Researcher: The target is a DUF1801 domain-containing protein from a Chloroflexota bacterium, and the chain shown may be only one domain of it. Target sequence: MTLNQSIFDDWLSDQPPESHQLLRDIRATIIASGHNFTEGIKWGSPCYWLPEISRRTITWIQPHNDYIRLGFFNGTTMPDPQNLLEGTGKKLRHIKVHQLTNPTDSQTLTNYVQASTNLAIADPDSLSG
The binder is a nanobody, a single antibody domain that reaches its target mainly through three loops, CDR1 to CDR3. Starting sequence: QVQLVEYGGGSVQAGGYLRLSCVASGSISSVILYGWYRQAPGKERELVASIAKNGIIYYADSVKGRFTISRDNAKNTVYLQMNSLKPEDTAVYYCAAFTLGKQFITYWGQGTQVTVSS

Folding the sequences together gives this model.
Amino acid sequence: MTLNQSIFDDWLSDQPPESHQLLRDIRATIIASGHNFTEGIKWGSPCYWLPEISRRTITWIQPHNDYIRLGFFNGTTMPDPQNLLEGTGKKLRHIKVHQLTNPTDSQTLTNYVQASTNLAIADPDSLSG
Amino acid sequence: QVQLVEYGGGSVQAGGYLRLSCVASGSISSVILYGWYRQAPGKERELVASIAKNGIIYYADSVKGRFTISRDNAKNTVYLQMNSLKPEDTAVYYCAAFTLGKQFITYWGQGTQVTVSS
Repeated sequence: MTLNQSIFDDWLSDQPPESHQLLRDIRATIIASGHNFTEGIKWGSPCYWLPEISRRTITWIQPHNDYIRLGFFNGTTMPDPQNLLEGTGKKLRHIKVHQLTNPTDSQTLTNYVQASTNLAIADPDSLSG
Repeated sequence: QVQLVEYGGGSVQAGGYLRLSCVASGSISSVILYGWYRQAPGKERELVASIAKNGIIYYADSVKGRFTISRDNAKNTVYLQMNSLKPEDTAVYYCAAFTLGKQFITYWGQGTQVTVSS
């Protein structure tokens, strides 16, 4: 009997096996930001927030058929120096991630997570409600 | 460019206190958030506390109620008052400044060692 299962591992078991490593790698970029996020499943996907700042989600991992979205709930106000942000929502934007095959790509995602999170700390109202 | 220099690290017994200082210079008007991070051997760097330009403050759960971040704008200095120190607080502490513009840049200090012995 196992009493200690991660929320992410349980959710991951329901995802296609070929996506598992990429999903883990994207999660690692979020952890590498150096922020002690709360992790939970919202809208069927892993979501990350800092409850001391706001109950609103900062970033999330949303699988799609051919890629995974790394989403930012303050995406319209955060900087986008590499033109990676896509989407049409009022505040939500995402990066489409097809693979993370080199360290530069991973560091880029971590930089975006850091920027979104630091903006959320400095301005919690930047986040979609 | 932003330069950050940390002061105030050292060794103390568990239950003790230390105050860290981070003196900022250079293009500091562009900074929207200052943070204290720490890194213990073999662990990833983690955010401990931050203070925004607008006064919003964040604390990691592990330090809430024991650590206090503050800022003296006249001296361009950010402080971390660390009370009720535990051996688990042993780490190199880094000051960071986050700027937001076309690029998002984090500037780091050199770090200062904090050692808490039991």
Residues are numbered sequentially along each chain. Where does the nanobody sit?

Modeller: On a surface built from target helices, including Asn111, Tyr112, Ala115, Asn118 and Ala122, and from loops carrying Glu52, Ile53, Pro79 and Pro81. In CDR1, binder Ile32 rests against Ala122, and Leu33 against Asn118 and Ile121. In CDR2, Ala52 touches Ala122, Ile56 meets Pro124, and Tyr58 covers Leu50, Glu52 and Ile53. In CDR3, Phe98 lies on Ala115 and Asn118, while Phe104 spans Pro79, Pro81, Asn111, Tyr112 and Ala115. Framework Lys64 forms a salt bridge with Glu52. All of this, structures and binding outcomes alike, is computed; nothing here has been measured in a laboratory.

Researcher: Take I56R first. It swaps a greasy CDR2 side chain beside Pro124 for a long, charged one. How does it fare?

Modeller: It is predicted to bind about as well as the starting design, which remains the baseline. Ile56 touches only Pro124; Arg56 keeps that contact and reaches Ile53 too. The extra reach brings no modelled hydrogen bond or salt bridge, which may be why little changes.

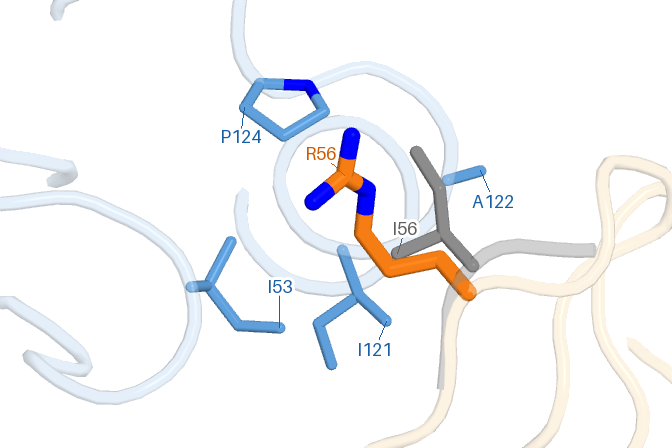
Close-up of I56R, with the old side chain gray, the new one orange and target residues Ile53, Ile121, Ala122 and Pro124 blue. Each close-up shows one of several predicted models, with close polar atoms joined by dashes; only those that persist from model to model count as bonds in the text.

Researcher: Next is A52V, also in CDR2, where the small alanine sits against Ala122. What does a slightly bulkier side chain do?

Modeller: This is a far poorer predicted binder, so the starting design stays the baseline. The model no longer places the nanobody with confidence, leaving no reliable new contacts to read. Valine is just as nonpolar as alanine but larger, so a lack of room is the likely problem.

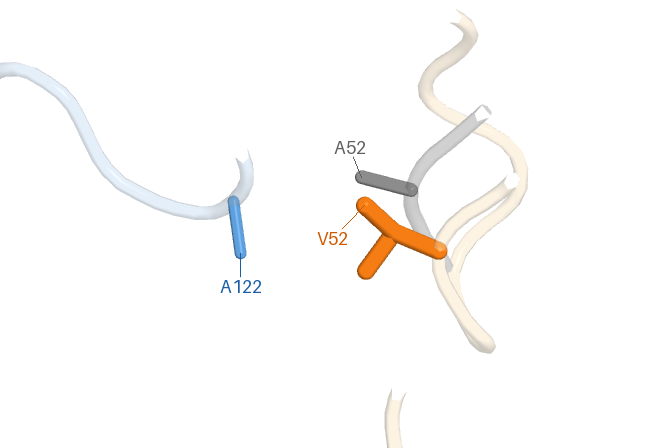
Close-up of A52V beside target residue Ala122.

Researcher: The next design combines three replacements: I28T in CDR1, I57T in CDR2 and T106W in CDR3. Residues 28 and 106 have no steady target contact, and Ile57 only grazes Ile53. Does the set help?

Modeller: Yes, it is a better predicted binder and becomes the baseline. Trp106 now lies against Asn118, while Thr28 and Thr57 touch the target no more than their predecessors did. Elsewhere, Tyr58 adds His35 and Ile121, and binder Asp61 settles against Asn36 instead of sitting close to the like-charged Glu52. The new tryptophan contact may contribute, but the three replacements arrive together and none can be credited alone.

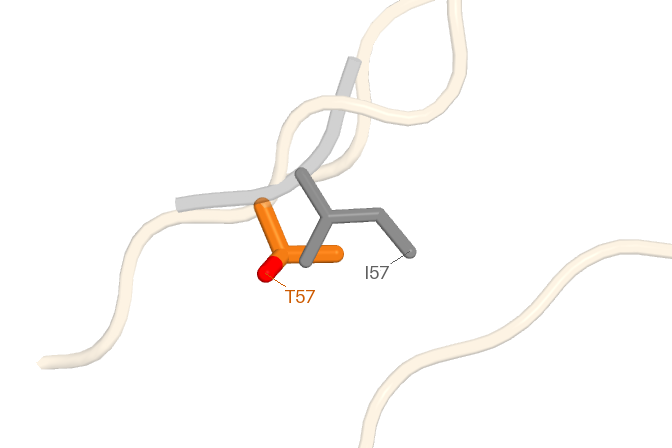
Close-up of I57T, with no target residue near enough to be drawn.

Researcher: On that baseline, L33T puts a smaller, more polar side chain in CDR1, where Leu33 rests on Asn118 and Ile121. What follows?

Modeller: The replacement is predicted to weaken binding, and the baseline is unchanged. Thr33 merely brushes Asn118 and loses Ile121. Ala52 picks up Ile121 and Ile32 picks up Leu119, but Tyr58 lets go of Glu52 and Ile121. The likely cost is lost nonpolar contact at position 33.

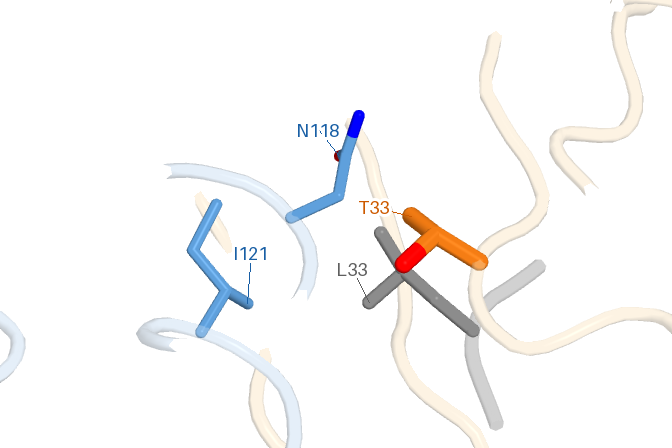
Close-up of L33T with target residues Asn118 and Ile121.

Researcher: Now three together: N54G in CDR2, with G101V and F104L in CDR3. Asn54 and Gly101 make only marginal contact, with Ala122 and Pro79, whereas Phe104 is the broad aromatic contact across the prolines, Asn111, Tyr112 and Ala115. Does the design hold?

Modeller: No, it is a far poorer predicted binder, and the baseline stays. Confidence in the placement is lost. Leucine is nonpolar but lacks the flat aromatic ring of phenylalanine, so F104L is a plausible contributor. The design cannot separate it from the other two.

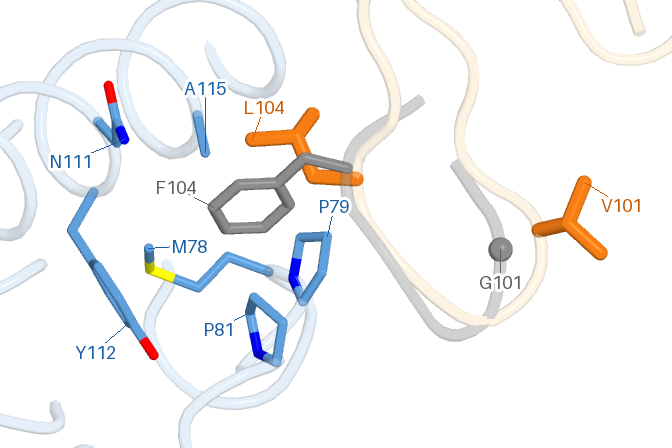
Close-up of F104L and G101V with target residues Met78, Pro79, Pro81, Asn111, Tyr112 and Ala115.

Researcher: Another trio: I32M in CDR1, Y58L in CDR2 and K102R in CDR3. Ile32 touches Ala122, Lys102 grazes Pro79, and Tyr58 covers His35, Leu50, Glu52 and Ile121 while hydrogen-bonding to the backbone of Asn36. What is the result?

Modeller: Predicted binding is far weaker, again without a trustworthy placement, so the baseline carries on. Leucine can offer nonpolar contact but has no hydroxyl to replace tyrosine's hydrogen bond. That may matter, though the shared outcome cannot be pinned on Y58L.

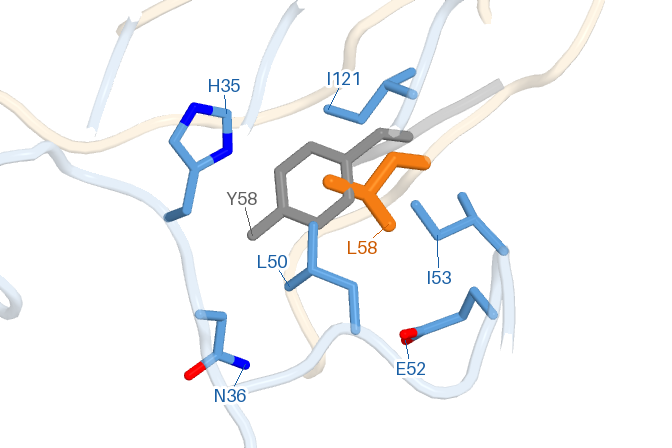
Close-up of Y58L with target residues His35, Asn36, Leu50, Glu52, Ile53 and Ile121.

Researcher: F98T stands alone. It trades the CDR3 phenylalanine against Ala115 and Asn118 for a small, polar threonine. Can the interface absorb that?

Modeller: Apparently not: this is a far poorer predicted binder, and the baseline does not move. No confident arrangement survives. Threonine cannot match the nonpolar area of phenylalanine, which is the probable reason, and here no other replacement clouds the reading.

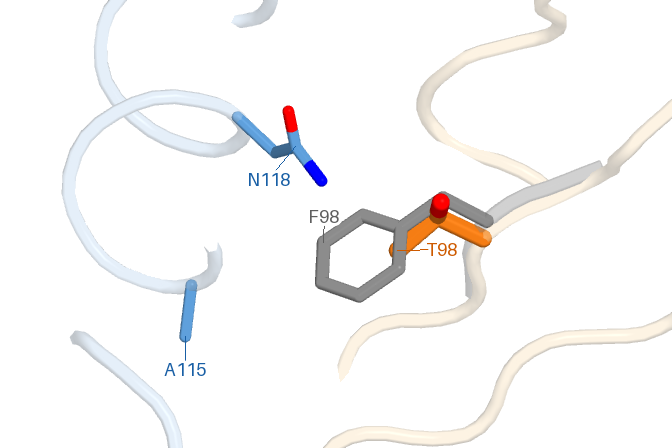
Close-up of F98T with target residues Ala115 and Asn118.

Researcher: Back to position 52, with A52L. Leucine is longer and more flexible than valine. Does it find a place beside Ala122?

Modeller: It is predicted to weaken binding greatly, so the baseline remains. As with valine, the nanobody has no dependable placement. Both larger nonpolar side chains fail in the predictions, which fits a tight spot around Ala52.

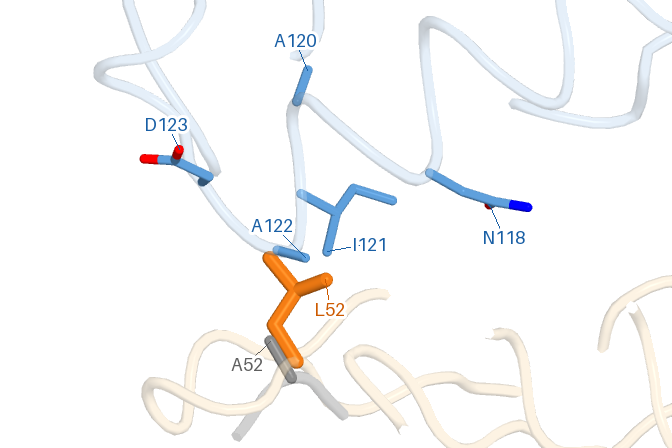
Close-up of A52L, laid onto the earlier design's pose, with target residues Asn118, Ala120, Ile121, Ala122 and Asp123.

Researcher: L33I keeps position 33 nonpolar but moves the branching closer to the backbone. Is that enough to matter?

Modeller: It is, and the design is a better predicted binder that becomes the new baseline. Ile33 keeps both Asn118 and Ile121. Around it, Ile32 shifts from Ala122 to Asn118, Ala52 adds Ile121, and Leu100 adds Leu119, while Trp106 leaves Asn118. Keeping a nonpolar side chain fits the result, but the contacts do not settle why isoleucine outdoes leucine.

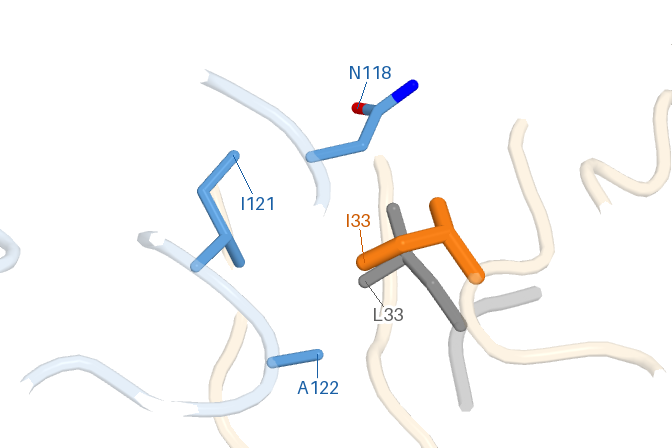
Close-up of L33I with target residues Asn118, Ile121 and Ala122.

Researcher: I56R returns, now with S50P in CDR2 and Q103E in CDR3. Ser50 lightly touches Ile121, and Gln103 lightly touches Pro81. How does the combination do?

Modeller: It is predicted to strengthen binding and takes over as the baseline. Pro50 makes fuller contact with Ile121. Arg56 reaches Ile53 and Pro124 and hydrogen-bonds to the backbone of Ile121 and Ala122, while Asn54 gives up its own bond to Ala122. Tyr58 gains a hydrogen bond to His35, and Trp106 one to Gln114. Glu103 changes little locally. The new arginine bonds may help, but I56R alone was neutral in the starting design, and this set does not isolate any member.

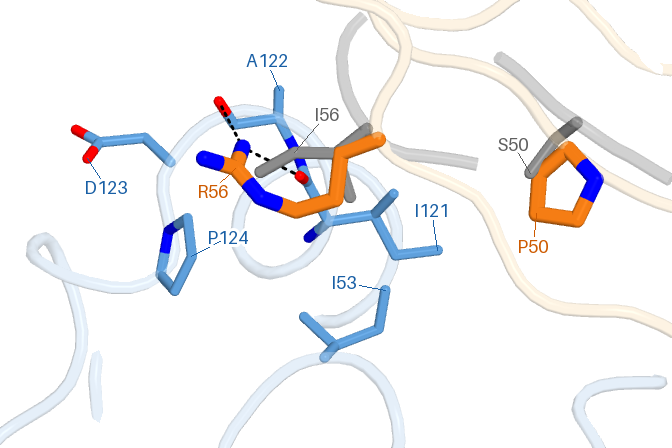
Close-up of I56R and S50P with target residues Ile53, Ile121, Ala122, Asp123 and Pro124.

Researcher: Now I32F in CDR1, R56L in CDR2 and F98H in CDR3, all at contacting positions. What do these three do together?

Modeller: They give a far poorer predicted binder, so the baseline is kept. Phe32 actually touches more, adding Leu119 and Ala122 to Asn118. Leu56 retains Pro124 but loses Ile53 and both backbone hydrogen bonds. His98 keeps Ala115, adds Gln114 and hydrogen-bonds to Asn118. The lost arginine bonds may count against the design, but the blame cannot be divided.

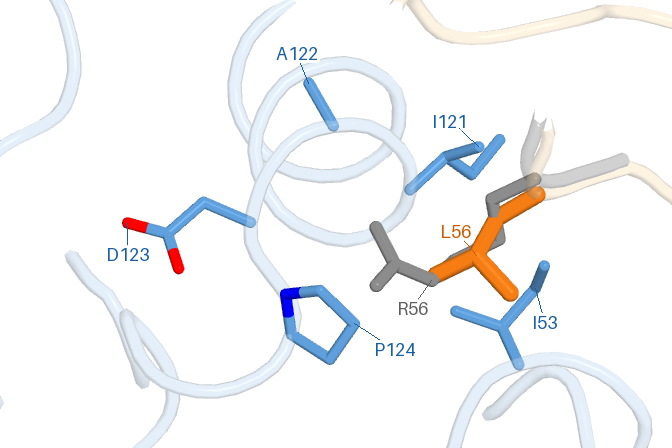
Close-up of R56L with target residues Ile53, Ile121, Ala122, Asp123 and Pro124.

Researcher: P50I tests the proline by itself. Isoleucine is also nonpolar, so does it serve equally well against Ile121?

Modeller: No, predicted binding is far weaker, and the baseline stands. Ile50 still touches Ile121, but Ile33 loses that residue, Arg56 drops its bond to the Ala122 backbone, and Tyr58 loses its bond to His35. Asn54 regains a bond to the Ala122 backbone. Proline's rigidity may help hold the loop, although these contact changes do not fully explain so large a drop.

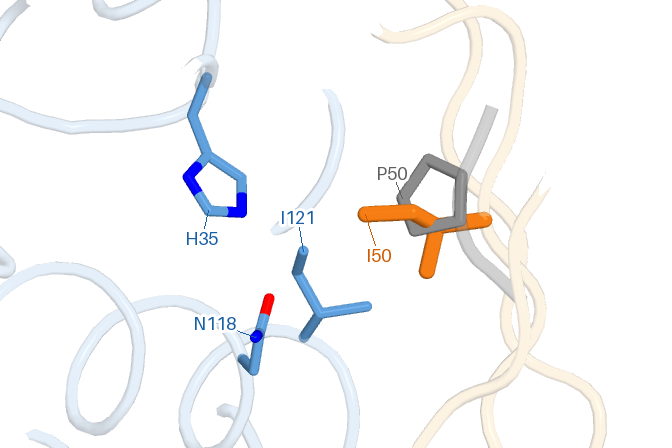
Close-up of P50I with target residues His35, Asn118 and Ile121.

Researcher: E103D shortens an acidic CDR3 side chain that just reaches Pro81. Does the length matter?

Modeller: Hardly: the two are predicted to bind about equally well, and the baseline is retained. Asp103 has the same light contact with Pro81 and the same negative charge, which fits the lack of change.

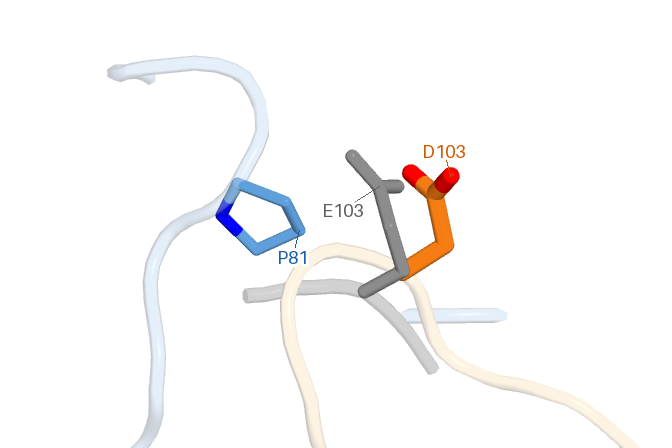
Close-up of E103D with target residue Pro81.

Researcher: A52L can be asked again, because Ala52 now touches Ile121 as well as Ala122 and its surroundings have changed. Is leucine tolerated here?

Modeller: It is still a far poorer predicted binder, and the baseline is unaffected. Confidence in the placement disappears once more. The changed surroundings do not rescue leucine, so its size remains the likely obstacle.

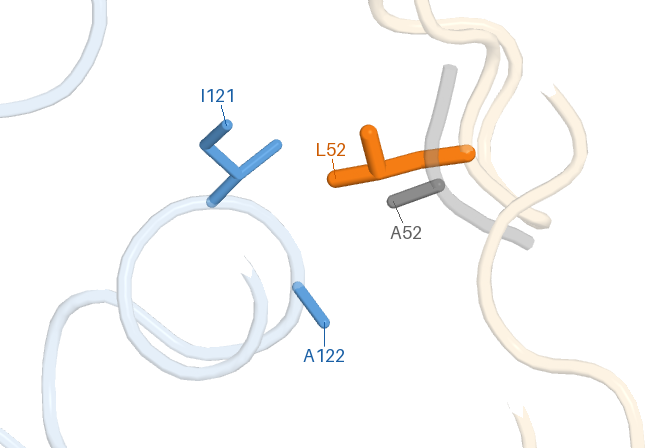
Close-up of A52L with target residues Ile121 and Ala122.

Researcher: Consider I33D in CDR1, R56Y in CDR2 and W106G in CDR3. They replace a nonpolar contact, a hydrogen-bonding arginine and a tryptophan bonded to Gln114. What happens?

Modeller: The design is predicted to bind far more weakly, with no reliable placement, and the baseline holds. Aspartate puts a negative charge where Ile33 meets Ile121, a likely mismatch. The other two replacements could contribute as well, and nothing here separates them.

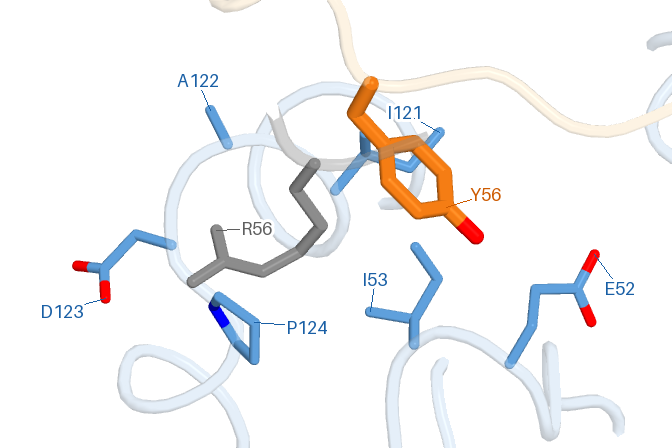
Close-up of R56Y with target residues Glu52, Ile53, Ile121, Ala122, Asp123 and Pro124.

Researcher: Which design is best overall?

Modeller: The one combining S50P, I56R and Q103E with the earlier L33I, I28T, I57T and T106W. It is a far better predicted binder than the starting design, with a confidently modelled interface. Final sequence: QVQLVEYGGGSVQAGGYLRLSCVASGSTSSVIIYGWYRQAPGKERELVAPIAKNGRTYYADSVKGRFTISRDNAKNTVYLQMNSLKPEDTAVYYCAAFTLGKEFIWYWGQGTQVTVSS

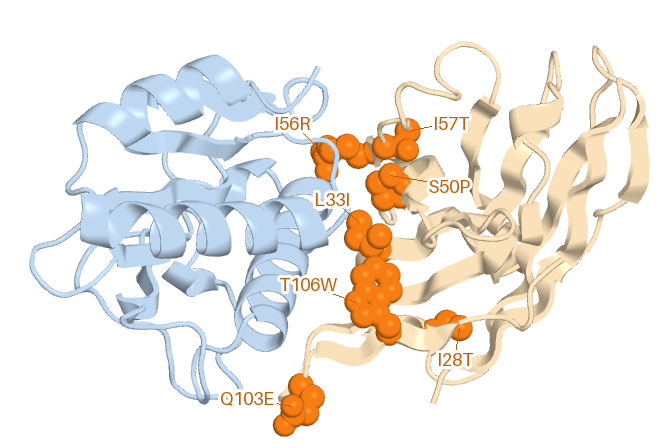
The whole final complex, with the target pale blue, the binder pale orange and the side chains that differ from the start shown as orange spheres.

Researcher: What, then, does this target want from a binder?

Modeller: The predictions favor a nonpolar side chain at position 33, against Asn118 and Ile121: isoleucine ranks above leucine, and threonine falls below it. Position 52 should stay small, since valine and leucine both fail beside Ala122. Phe98 should not become threonine, and proline at 50 is strongly preferred to isoleucine, though its gain over serine is untested alone.

Other lessons are less certain. Keeping Phe104 broad and aromatic across the prolines, and Tyr58 able to both cover Ile53 and hydrogen-bond near Asn36, is sensible, but their replacements were only seen in groups. Arginine at 56 makes useful-looking bonds to the Ile121 and Ala122 backbone, yet is neutral when introduced alone at the start. Trp106 likewise appears only in combinations. Lys64, never varied, pairs with Glu52 and is reasonable to keep. At 103, glutamate and aspartate are interchangeable. Above all, avoid added bulk at 52 and lost nonpolar contact at 33 or 98.